# An arginine and its hydrophobic neighbors: binding a DUF4166 protein

An arginine stands at the end of a strand in our target, a DUF4166 domain-containing protein, its long charged side chain set between a leucine and a methionine. We approach this mixed surface with a 94-residue minibinder. Every structure here is computed, and so is every verdict on whether a substitution helps, hurts or preserves binding; nothing is measured.

Target sequence: MTTEPQSPYERALGERLLDLHPRLQNYFRAIPDGSVGVGDGVFDRVGTPRRWLWPILRVLERRGVVPACWEHGVPFRVENRTIASRAIGERTFQLRRGPWIMRDAVALTRHGRVVDELGEPGLVAACFDVETRDGALELTSRSVGLRLGRLRLRMPRALSPVVRLIERFDDAVGRQIVDLTIDAPLVGRVYEYRGHFCYRIESIEEQESGA

Starting binder: DDDDDFLYLLFYDDDYTKKDLRKQAKAIIDYLYDRIDKNDDDDIVDVARSFIKLLEEFSSKGYKGNYDDDKFYILIFLVFLFLLFFDDAFFRRR

Predicted complex (target, then binder):
């Protein structure tokens, strides 16, 4: 009840969490202390075929935000934890160039907005609307901001990209589906990844004995 | 708690950009001077000095009430991109 930690998604959705597919309810709930959420899967595609965007994406890649690539069939692993009511994620992409790790932290602000911070540390932050549809979770960014040390700037609305994320569960194959797109004004599609994975919550002792 | 203001100012203060432009410009100018002192690349130093001059000029014009807030905001954004692209040691000491 009041002493149990909740994830930022649980707090943002309230009773609407129950509108999600049961496997998504498990995915978005807080993960108990001493446990980690582990997923293994494949991205059908990652990145952008628009190679003229790659110099910008390489800067972001060096800062831990997104990989600069256009690849298919990319194996990945996700590891999720709940720490101090934040949803902490690590995603390891097995790119042609070798493994690359995305780290993010999701929190609920005191004003009830879901924010995801990515990069070294907190370089990029995006504020999201959270919705449910047909058992799936949908995030749509409202605004994007940059942090460089103590310097902070909201991106001008005319230049602000829109990040859309859909997570759903496909009962026919028993896997979770993730689909992310980023669209920028005047440029259109600048980034995407789409994939599928299996997910479970493991105790840290269980992981250690499995080694 | 001081870093908790980041998300509040960034997303919820509708006046953030306008009322804090000069404070941000001063902070950026101070930061650029610090990076100039620690950088050996003459071309990067020259660009940083040019940004400092422009930021000071826009800040002075805004004090006199005859500047374009949107242009000042875009200038500040360009400085962020410059730092992002050209200062790989930005988050670390050498």
């Amino acid at each position: 009840m009041t002493t149990e930690p909740q994830s930022p998604y649980e707090r943002a959705l309230g009773e609407r969490l129950l509108d999600l597919h049961p496997r998504l309810q498990n995915y978005f709930r807080a993960i108990p202390d001493g446990s980690v959420g582990v997923g293994d899967g494949v991205f059908d595609r990652v990145g952008t075929p628009r190679r003229w965007l790659w110099p910008i994406l390489r800067v972001l890649e060096r800062r831990g935000v997104v990989p600069a690539c256009w690849e298919h069939g990319v194996p990945f692993r996700v590891e999720n934890r709940t720490i101090a009511s934040r949803a902490i994620g690590e995603r390891t992409f097995q790119l042609r160039r070798g493994p690359w790790i995305m780290r993010d932290a999701v929190a609920l602000t005191r004003h009830g907005r879901v924010v995801d911070e990515l990069g070294e540390p907190g370089l990029v932050a995006a504020c999201f609307d959270v919705e449910t549809r047909d058992g799936a979770l949908e995030l749509t960014s409202r605004s994007v901001g940059l942090r460089l040390g103590r310097l902070r700037l909201r991106m001008p609305r005319a230049l602000s990209p829109v990040v859309r994320l859909i997570e759903r569960f496909d009962d026919a194959v028993g896997r979770q589906i993730v689909d992310l797109t980023i669209d920028a004004p005047l440029v259109g599609r600048v980034y995407e990844y789409r994939g599928h994975f299996c997910y479970r919550i493991e105790s840290i002792e269980e992981q250690e004995s499995g080694a | 708690d001081d870093d908790d203001d980041f998300l509040y100012l960034l997303f919820y203060d509708d006046d953030y950009t306008k009322k804090d432009l000069r404070k941000q410009a001063k902070a950026i100018i101070d930061y650029l001077y610090d990076r100039i002192d620690k950088n050996d690349d003459d071309d990067i130093v020259d660009v940083a000095r040019s940004f400092i001059k422009l930021l000071e000029e826009f800040s002075s014009k805004g004090y006199k009430g005859n500047y374009d807030d949107d242009k000042f905001y875009i200038l500040i954004f360009l400085v962020f991109l410059f730092l992002l692209f050209f200062d790989d040691a930005f988050f670390r000491r050498r």

Each step starts from the best design so far. Substituted residues always belong to the binder, and the residues they touch belong to the target.

## The hydrophobic face of helix 4

Problem 1. We change tyrosine 12 to phenylalanine and phenylalanine 77 to tryptophan. Tyr12 grazes Arg154, while Phe77 rests on Leu153, Met155, Pro156 and Leu159. Is the predicted effect on affinity positive, negative or null?

Solution. Negative, most likely. No reliable pose emerges. Tryptophan may be too bulky for that patch, but the lost hydroxyl could also matter.

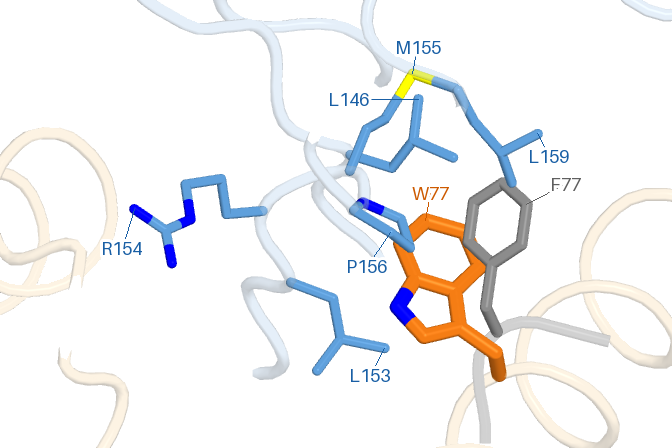
Phenylalanine 77 to tryptophan near Leu153, Met155, Pro156 and Leu159, with the old side chain gray, the new one orange and target residues blue. Only one of the repeated predictions is pictured each time, with dashes for its possible hydrogen bonds; a bond that most other predictions lack is treated as absent in the text.

Problem 2. Leu83 lies against Leu148. Would changing leucine 83 to tyrosine make any difference to predicted binding?

Solution. Yes, it is predicted to weaken, and the binder cannot be placed with confidence. A large ring with a polar tip probably fits this spot less well than leucine.

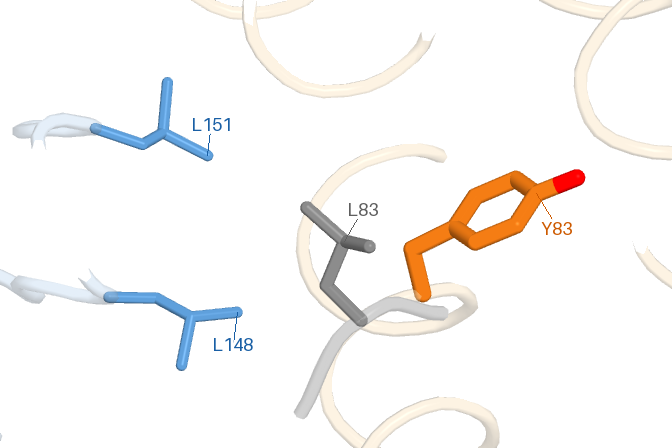
Leucine 83 to tyrosine, beside Leu148 and Leu151.

## Helix 1 and its companion helices

Problem 3. Leu10 touches Ala125, and Phe11 touches Val115 and Cys127. Does changing leucine 10 to asparagine and phenylalanine 11 to tryptophan compromise predicted binding?

Solution. No, it roughly matches the starting design. The pose shifts: Asn10 hydrogen-bonds to the Arg110 backbone, and Trp11 lies along Arg152, Leu153 and Arg154. The new contacts seem merely to replace the old.

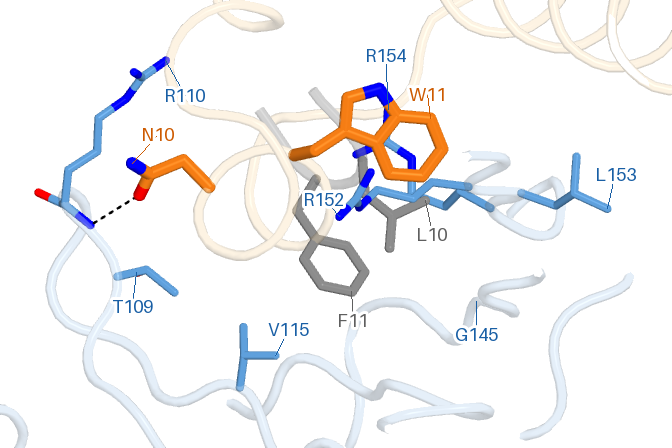
Leucine 10 to asparagine and phenylalanine 11 to tryptophan, with Arg110, Val115 and Arg152 through Arg154.

Problem 4. We change leucine 10 to alanine, glutamine 24 to serine, isoleucine 76 to tryptophan and leucine 84 to tyrosine. The originals meet, respectively, Ala125, Arg152 (faintly), Leu153, and the group of Val59, Arg63 and Leu123. Would the predictions make this set worth keeping?

Solution. No, predicted binding falls steeply, and no trustworthy pose remains. Crowding at position 84 is plausible, but we cannot single out one substitution.

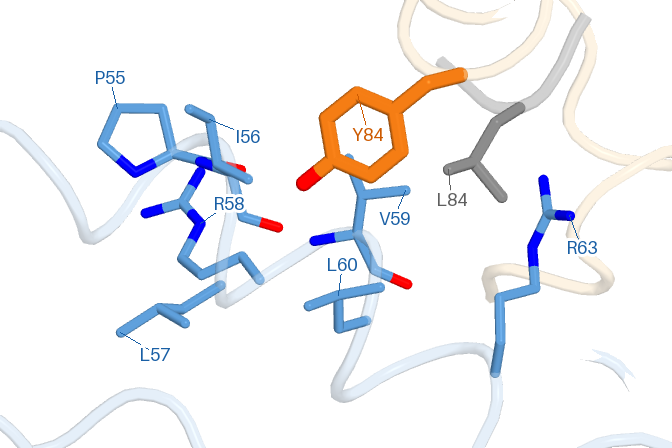
Leucine 84 to tyrosine, overlaid on the earlier pose near Ile56, Val59 and Arg63.

Problem 5. Tyr8 leans on Arg110 and His111; Phe80 covers Leu146, Leu151, Arg152 and Leu153. How would you rate tyrosine 8 to asparagine with phenylalanine 80 to alanine for predicted affinity?

Solution. Null, most likely. Asn8 only brushes Arg110, and Ala80 only brushes Leu146. Losing two rings costs surprisingly little; new contacts, such as binder Tyr16 on target Arg154, may compensate.

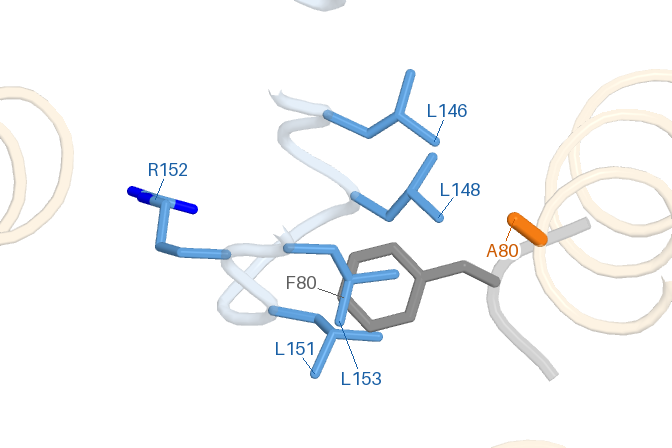
Phenylalanine 80 to alanine, facing Leu146, Leu151 and Leu153.

Problem 6. Tyr8 still meets Arg110 and His111, and Ile74 meets Pro156. With tyrosine 8 to lysine and isoleucine 74 to valine, should we expect any different binding?

Solution. No, essentially none is predicted. Lys8 finds no lasting partner, and Val74 just reaches Leu159. Neither original contact appears essential in this pose.

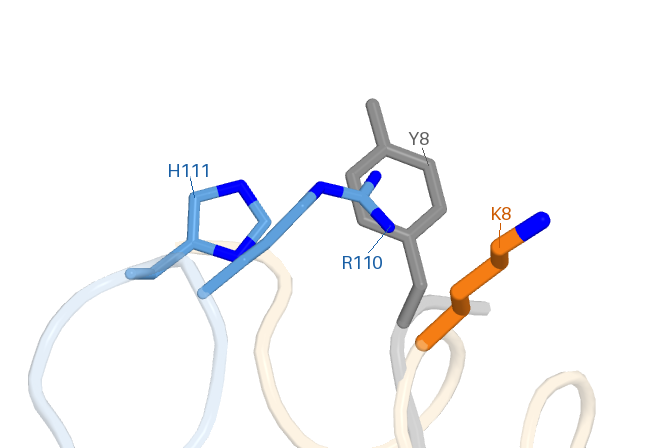
Tyrosine 8 to lysine, near Arg110 and His111.

Problem 7. Phe6 sits on Ala125, Arg147 and Arg152, and Phe80 on Leu146 and Leu151 through Leu153. Do phenylalanine 6 to tyrosine and phenylalanine 80 to isoleucine hurt predicted binding?

Solution. No, it comes out about level. In a shifted pose, Tyr6 keeps Arg152, and Ile80 keeps Leu146 and Leu153. The interface seems able to slide at little cost. The starting design remains the best design so far.

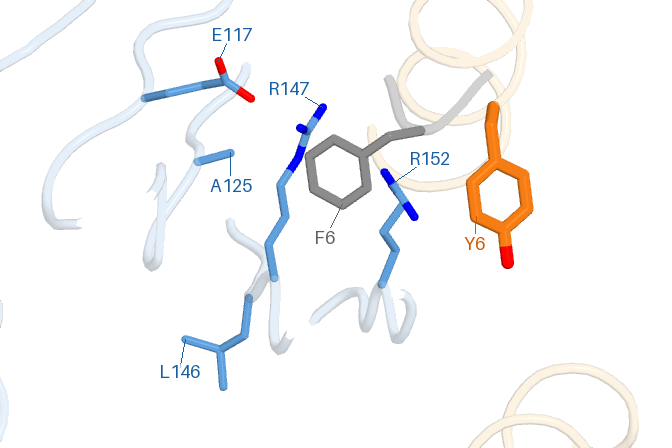
Phenylalanine 6 to tyrosine, with Ala125, Arg147 and Arg152.

## The end of helix 1, the loop and helix 4

Problem 8. Tyr12 grazes Arg154, and Asp14 has no regular partner. If we adopt tyrosine 12 to aspartate and aspartate 14 to glutamate, are they worth keeping for predicted binding?

Solution. Yes, predicted binding improves, and both go forward. Asp12 hydrogen-bonds to Thr109, His111 and the Arg110 backbone, while Glu14 hardly reaches Arg154. A compact carboxylate accepts hydrogen bonds well and suits a basic loop, so Asp12 is the likelier contributor, though it is not tested alone.

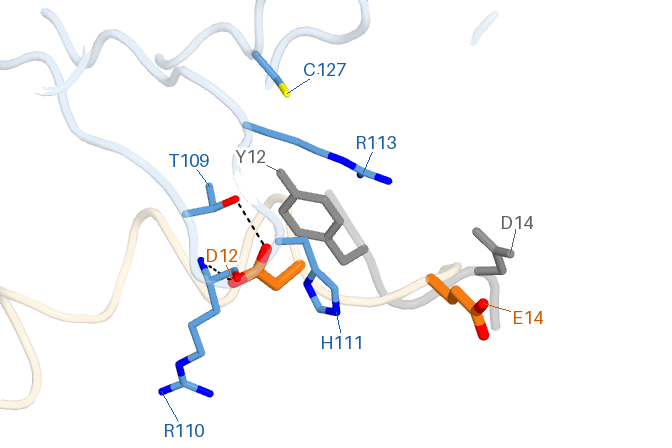
Tyrosine 12 to aspartate and aspartate 14 to glutamate, with Thr109, Arg110, His111 and Arg113.

Problem 9. We change phenylalanine 11 to leucine, isoleucine 76 to tyrosine, phenylalanine 80 to alanine and aspartate 87 to tyrosine. Phe11 now nestles among strand residues including Val115, Ala125, Cys127 and Ser143. Ile76 touches Leu153, Phe80 spans Leu146, Leu148 and Leu151 through Leu153, and Asp87 skims Arg63. Is the predicted effect positive, negative or null?

Solution. Negative, most likely. The pose moves, leaving Leu11 on Thr109 and Ala80 without a partner. Tyr76 reaches Pro156 and the Arg154 backbone, and Tyr87 meets Arg63 and Leu148. Shrinking two well-packed rings together may outweigh those gains.

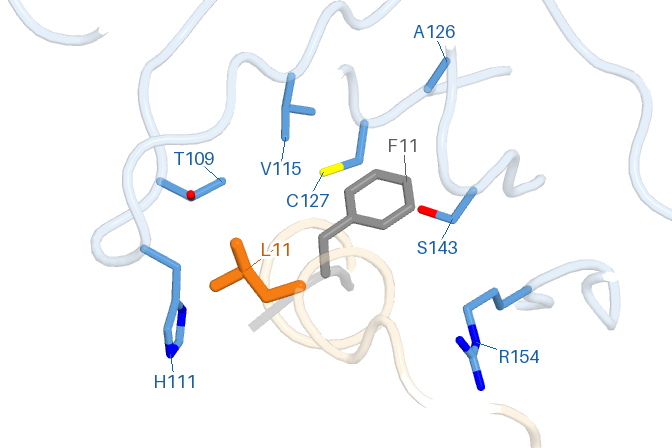
Phenylalanine 11 to leucine, with Thr109, Val115, Cys127 and Ser143.

Problem 10. Ile76 touches Leu153. Would isoleucine 76 to tyrosine, on its own, alter predicted binding?

Solution. Yes, the binder is predicted to hold more strongly, and we keep the substitution. Tyr76 lies against Pro156, and aromatic rings often pair well with proline. The pose also shifts, bringing binder Leu9 onto target Arg152 and Leu153, so the benefit may be partly indirect. Notice that the previous step concealed a useful substitution.

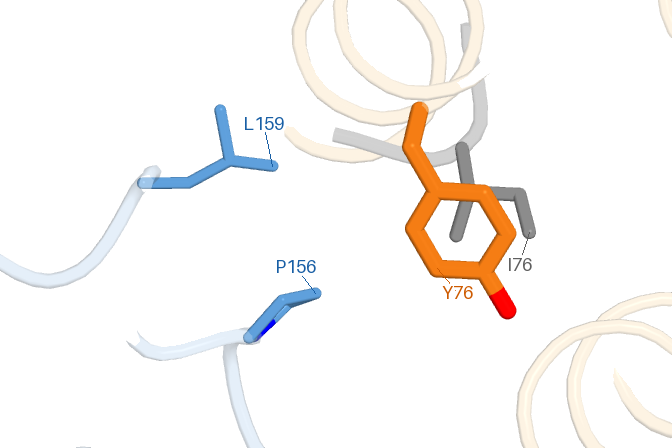
Isoleucine 76 to tyrosine near Pro156 and Leu159, with the two binders superimposed.

Problem 11. Phe11 now rests on Thr109 and His111; Tyr16 lies on Arg154 and hydrogen-bonds to its backbone. Do phenylalanine 11 to leucine and tyrosine 16 to methionine compromise predicted binding?

Solution. No, the prediction improves, and both are retained. Leu11 keeps the same partners, while Met16 meets Arg154 and Pro156. Flexible methionine may fit there better. Unlike in step 9, leucine replaces a ring that has already left the strand surface, which may explain why it is tolerated.

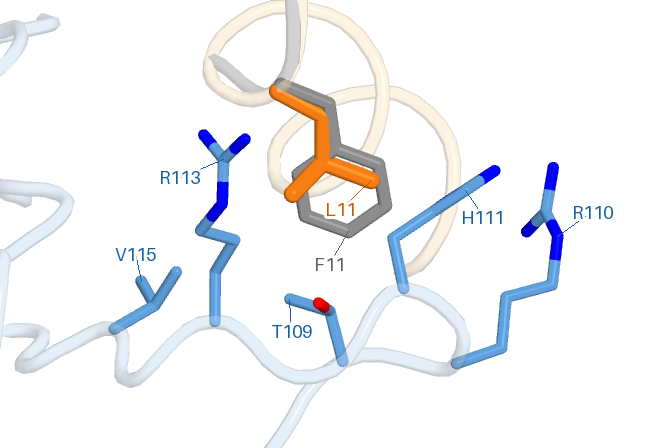
Phenylalanine 11 to leucine, beside Thr109 and His111.

## The rim and the core

Problem 12. Asp4 now makes no consistent contact. Would aspartate 4 to glutamate be worth keeping for predicted binding?

Solution. Not especially; the prediction barely changes, and we leave it out. Glu4 has the same charge and likewise finds no partner.

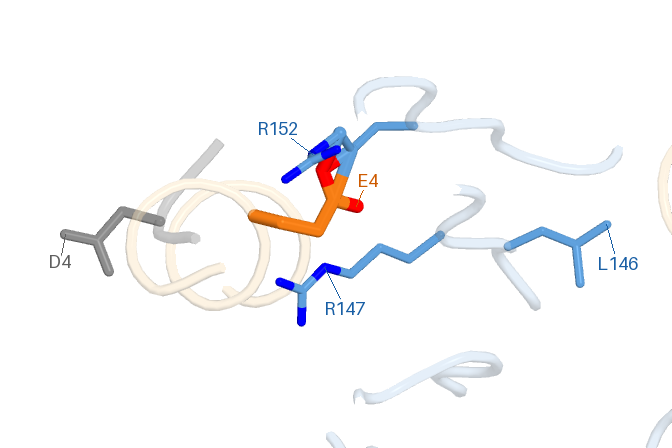
Aspartate 4 to glutamate, with the binders superimposed and Leu146, Arg147 and Arg152 drawn.

Problem 13. Leu10 now fits against Ala125, Ser143 and Val144, with a backbone hydrogen bond to Ser143. Asp88 touches Val59 and forms a salt bridge with Arg62. How do leucine 10 to asparagine and aspartate 88 to tryptophan rate for predicted affinity?

Solution. Negative, most likely. Asn10 leaves that site and just brushes Arg154; Trp88 touches Val59 and Arg62 but cannot pair charges. Either loss could matter. Asparagine 10 is tolerated in step 3, but there it displaces a less engaged leucine and finds a hydrogen bond.

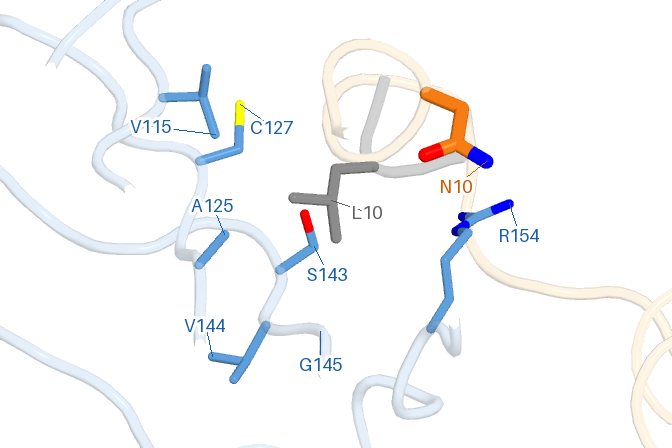
Leucine 10 to asparagine, with Ala125, Ser143, Val144 and Arg154.

Problem 14. Met16 lies across Arg154 and Pro156. Would methionine 16 to asparagine change how the binder is expected to bind?

Solution. Yes, it is expected to bind more weakly. Asn16 loses touch with the target, and binder Glu14 and Asp15 lose their hydrogen bonds to Arg154 and Arg157. A longer, less polar side chain probably helps hold this loop down.

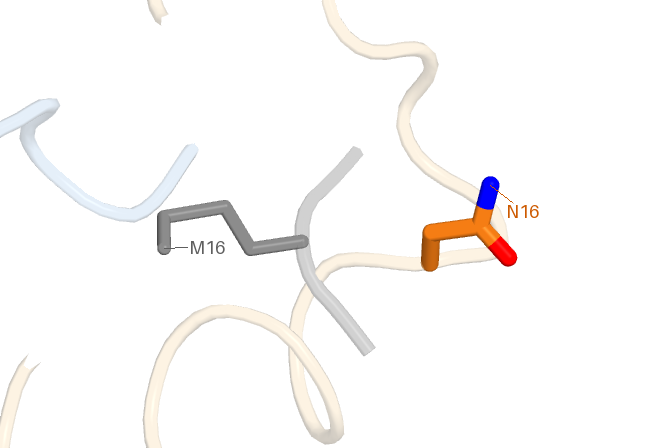
Methionine 16 to asparagine, with the binders superimposed and no target residue close enough to draw.

Problem 15. Asp30, in helix 2, has no steady partner. Does aspartate 30 to serine compromise predicted binding?

Solution. No, it matches the best design so far, which we retain. Ser30 also stays clear of the target, so the position probably matters little.

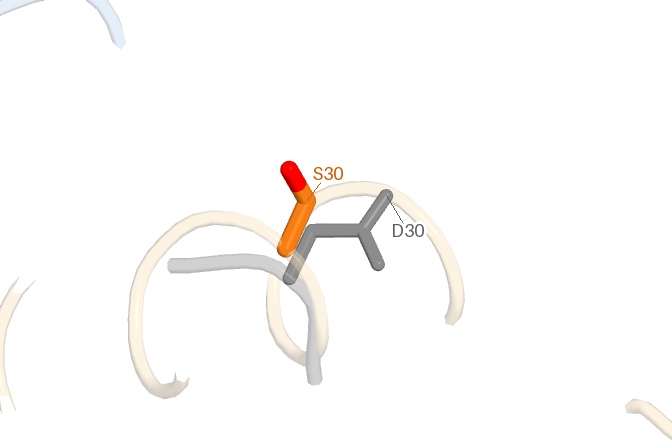
Aspartate 30 to serine, with no target residue near enough to show.

Problem 16. We change aspartate 3 to serine, phenylalanine 6 to valine, leucine 11 to isoleucine and arginine 92 to lysine. Asp3 pairs with Arg147, and Phe6 contacts Glu117, Ala125, Gly145 through Arg147, and Arg152. Leu11 meets Thr109 and His111, while Arg92 sits against the like-charged Arg62. Is this set worth keeping for predicted binding?

Solution. No, predicted binding declines. Val6 retains only Glu117, while Ser3, Ile11 and Lys92 merely skim Arg86, His111 and Arg62, respectively. A salt bridge and much packing disappear with no evident replacement, which likely explains the decline.

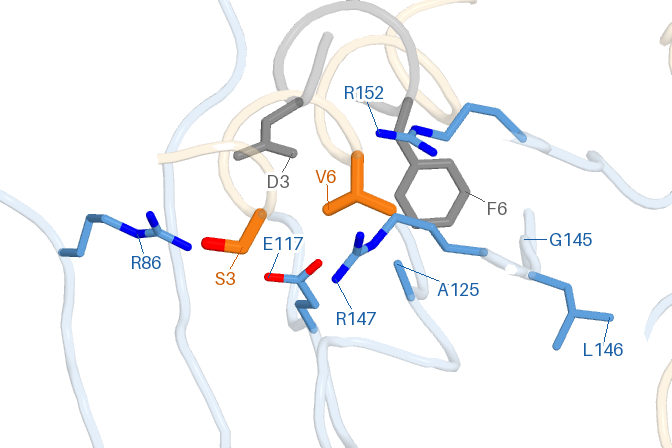
Phenylalanine 6 to valine and aspartate 3 to serine, with Arg86, Glu117, Arg147 and Arg152.

Problem 17. We change aspartate 4 to glutamate, phenylalanine 6 to leucine, aspartate 13 to glycine and leucine 78 to aspartate. Phe6 has the broad contacts just described, Asp13 forms a salt bridge with Arg113, and Asp4 and Leu78 have no steady partners. Is the predicted effect positive, negative or null?

Solution. Positive, most likely, and all four are kept. Glu4, Leu6 and Asp78 make no lasting contact, but the Gly13 backbone hydrogen-bonds to Arg154. Binder Leu7 takes up Arg152, Tyr8 bonds to Glu117, and the Leu11 backbone also bonds to Arg154. Glycine's flexibility may let this segment reseat, with neighbors taking over from Phe6. That remains an inference: only glutamate 4 has been tried alone, with no clear effect.

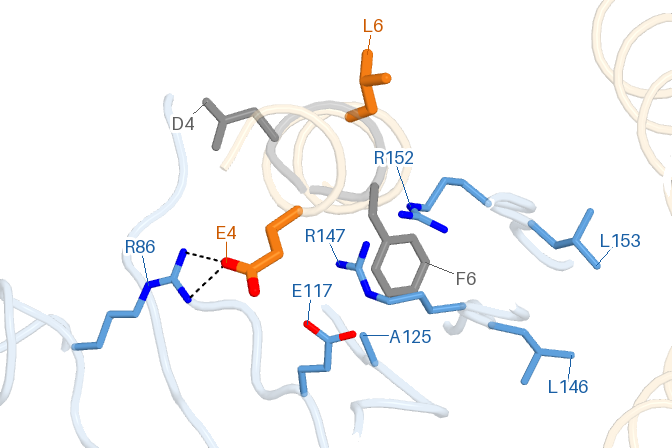
Phenylalanine 6 to leucine and aspartate 4 to glutamate, with Glu117, Leu146, Arg147 and Arg152.

## The whole interface

The design from step 17 is the best overall. It combines the substitutions of steps 8, 10, 11 and 17, has a confidently modelled interface, and is predicted to bind far better than the starting design.

Final binder: DDDEDLLYLLLDGEDMTKKDLRKQAKAIIDYLYDRIDKNDDDDIVDVARSFIKLLEEFSSKGYKGNYDDDKFYILYFDVFLFLLFFDDAFFRRR

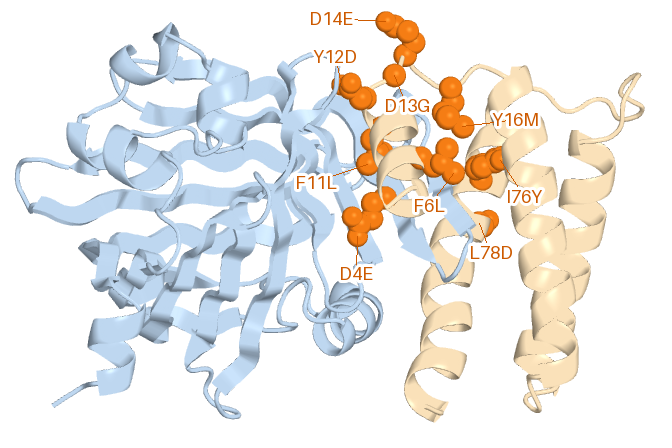
The final complex, with the target pale blue, the binder pale orange and side chains that differ from the start shown as orange spheres.

So what does this target want? The predictions favor a binder that surrounds target Arg154, offering backbone hydrogen bonds from positions 10, 11, 13 and 14, a salt bridge from Asp15, and a long nonpolar side chain at 16 that also reaches Pro156. They favor a small acid at 12 for the target's Thr109, His111 and Arg113. Along the target's strands, binder Leu7 lies on Leu146, Arg147 and Arg152, Leu11 fits against Ala125, Ser143 and Val144, and Tyr8 bonds to Glu117.

Helix 4 supplies a hydrophobic face: binder Phe77, Phe80, Leu83, Leu84 and Phe85 cover the target's Leu159, Leu153, Leu148, Leu146 and Ile56. At its edge, binder Asp87 and Asp88 pair with target Arg63 and Arg62. Tyrosine is favored at 76, although it has no evident contact in the final pose.

The predictions argue against tyrosine at 83 and asparagine at 16. Less certainly, since they come only in combinations, they discourage bulkier residues at 77 and 84 and losing the acid at 88. Above all, they favor judging each side chain in its current pose, because a contact can be dispensable when a neighbor takes its place.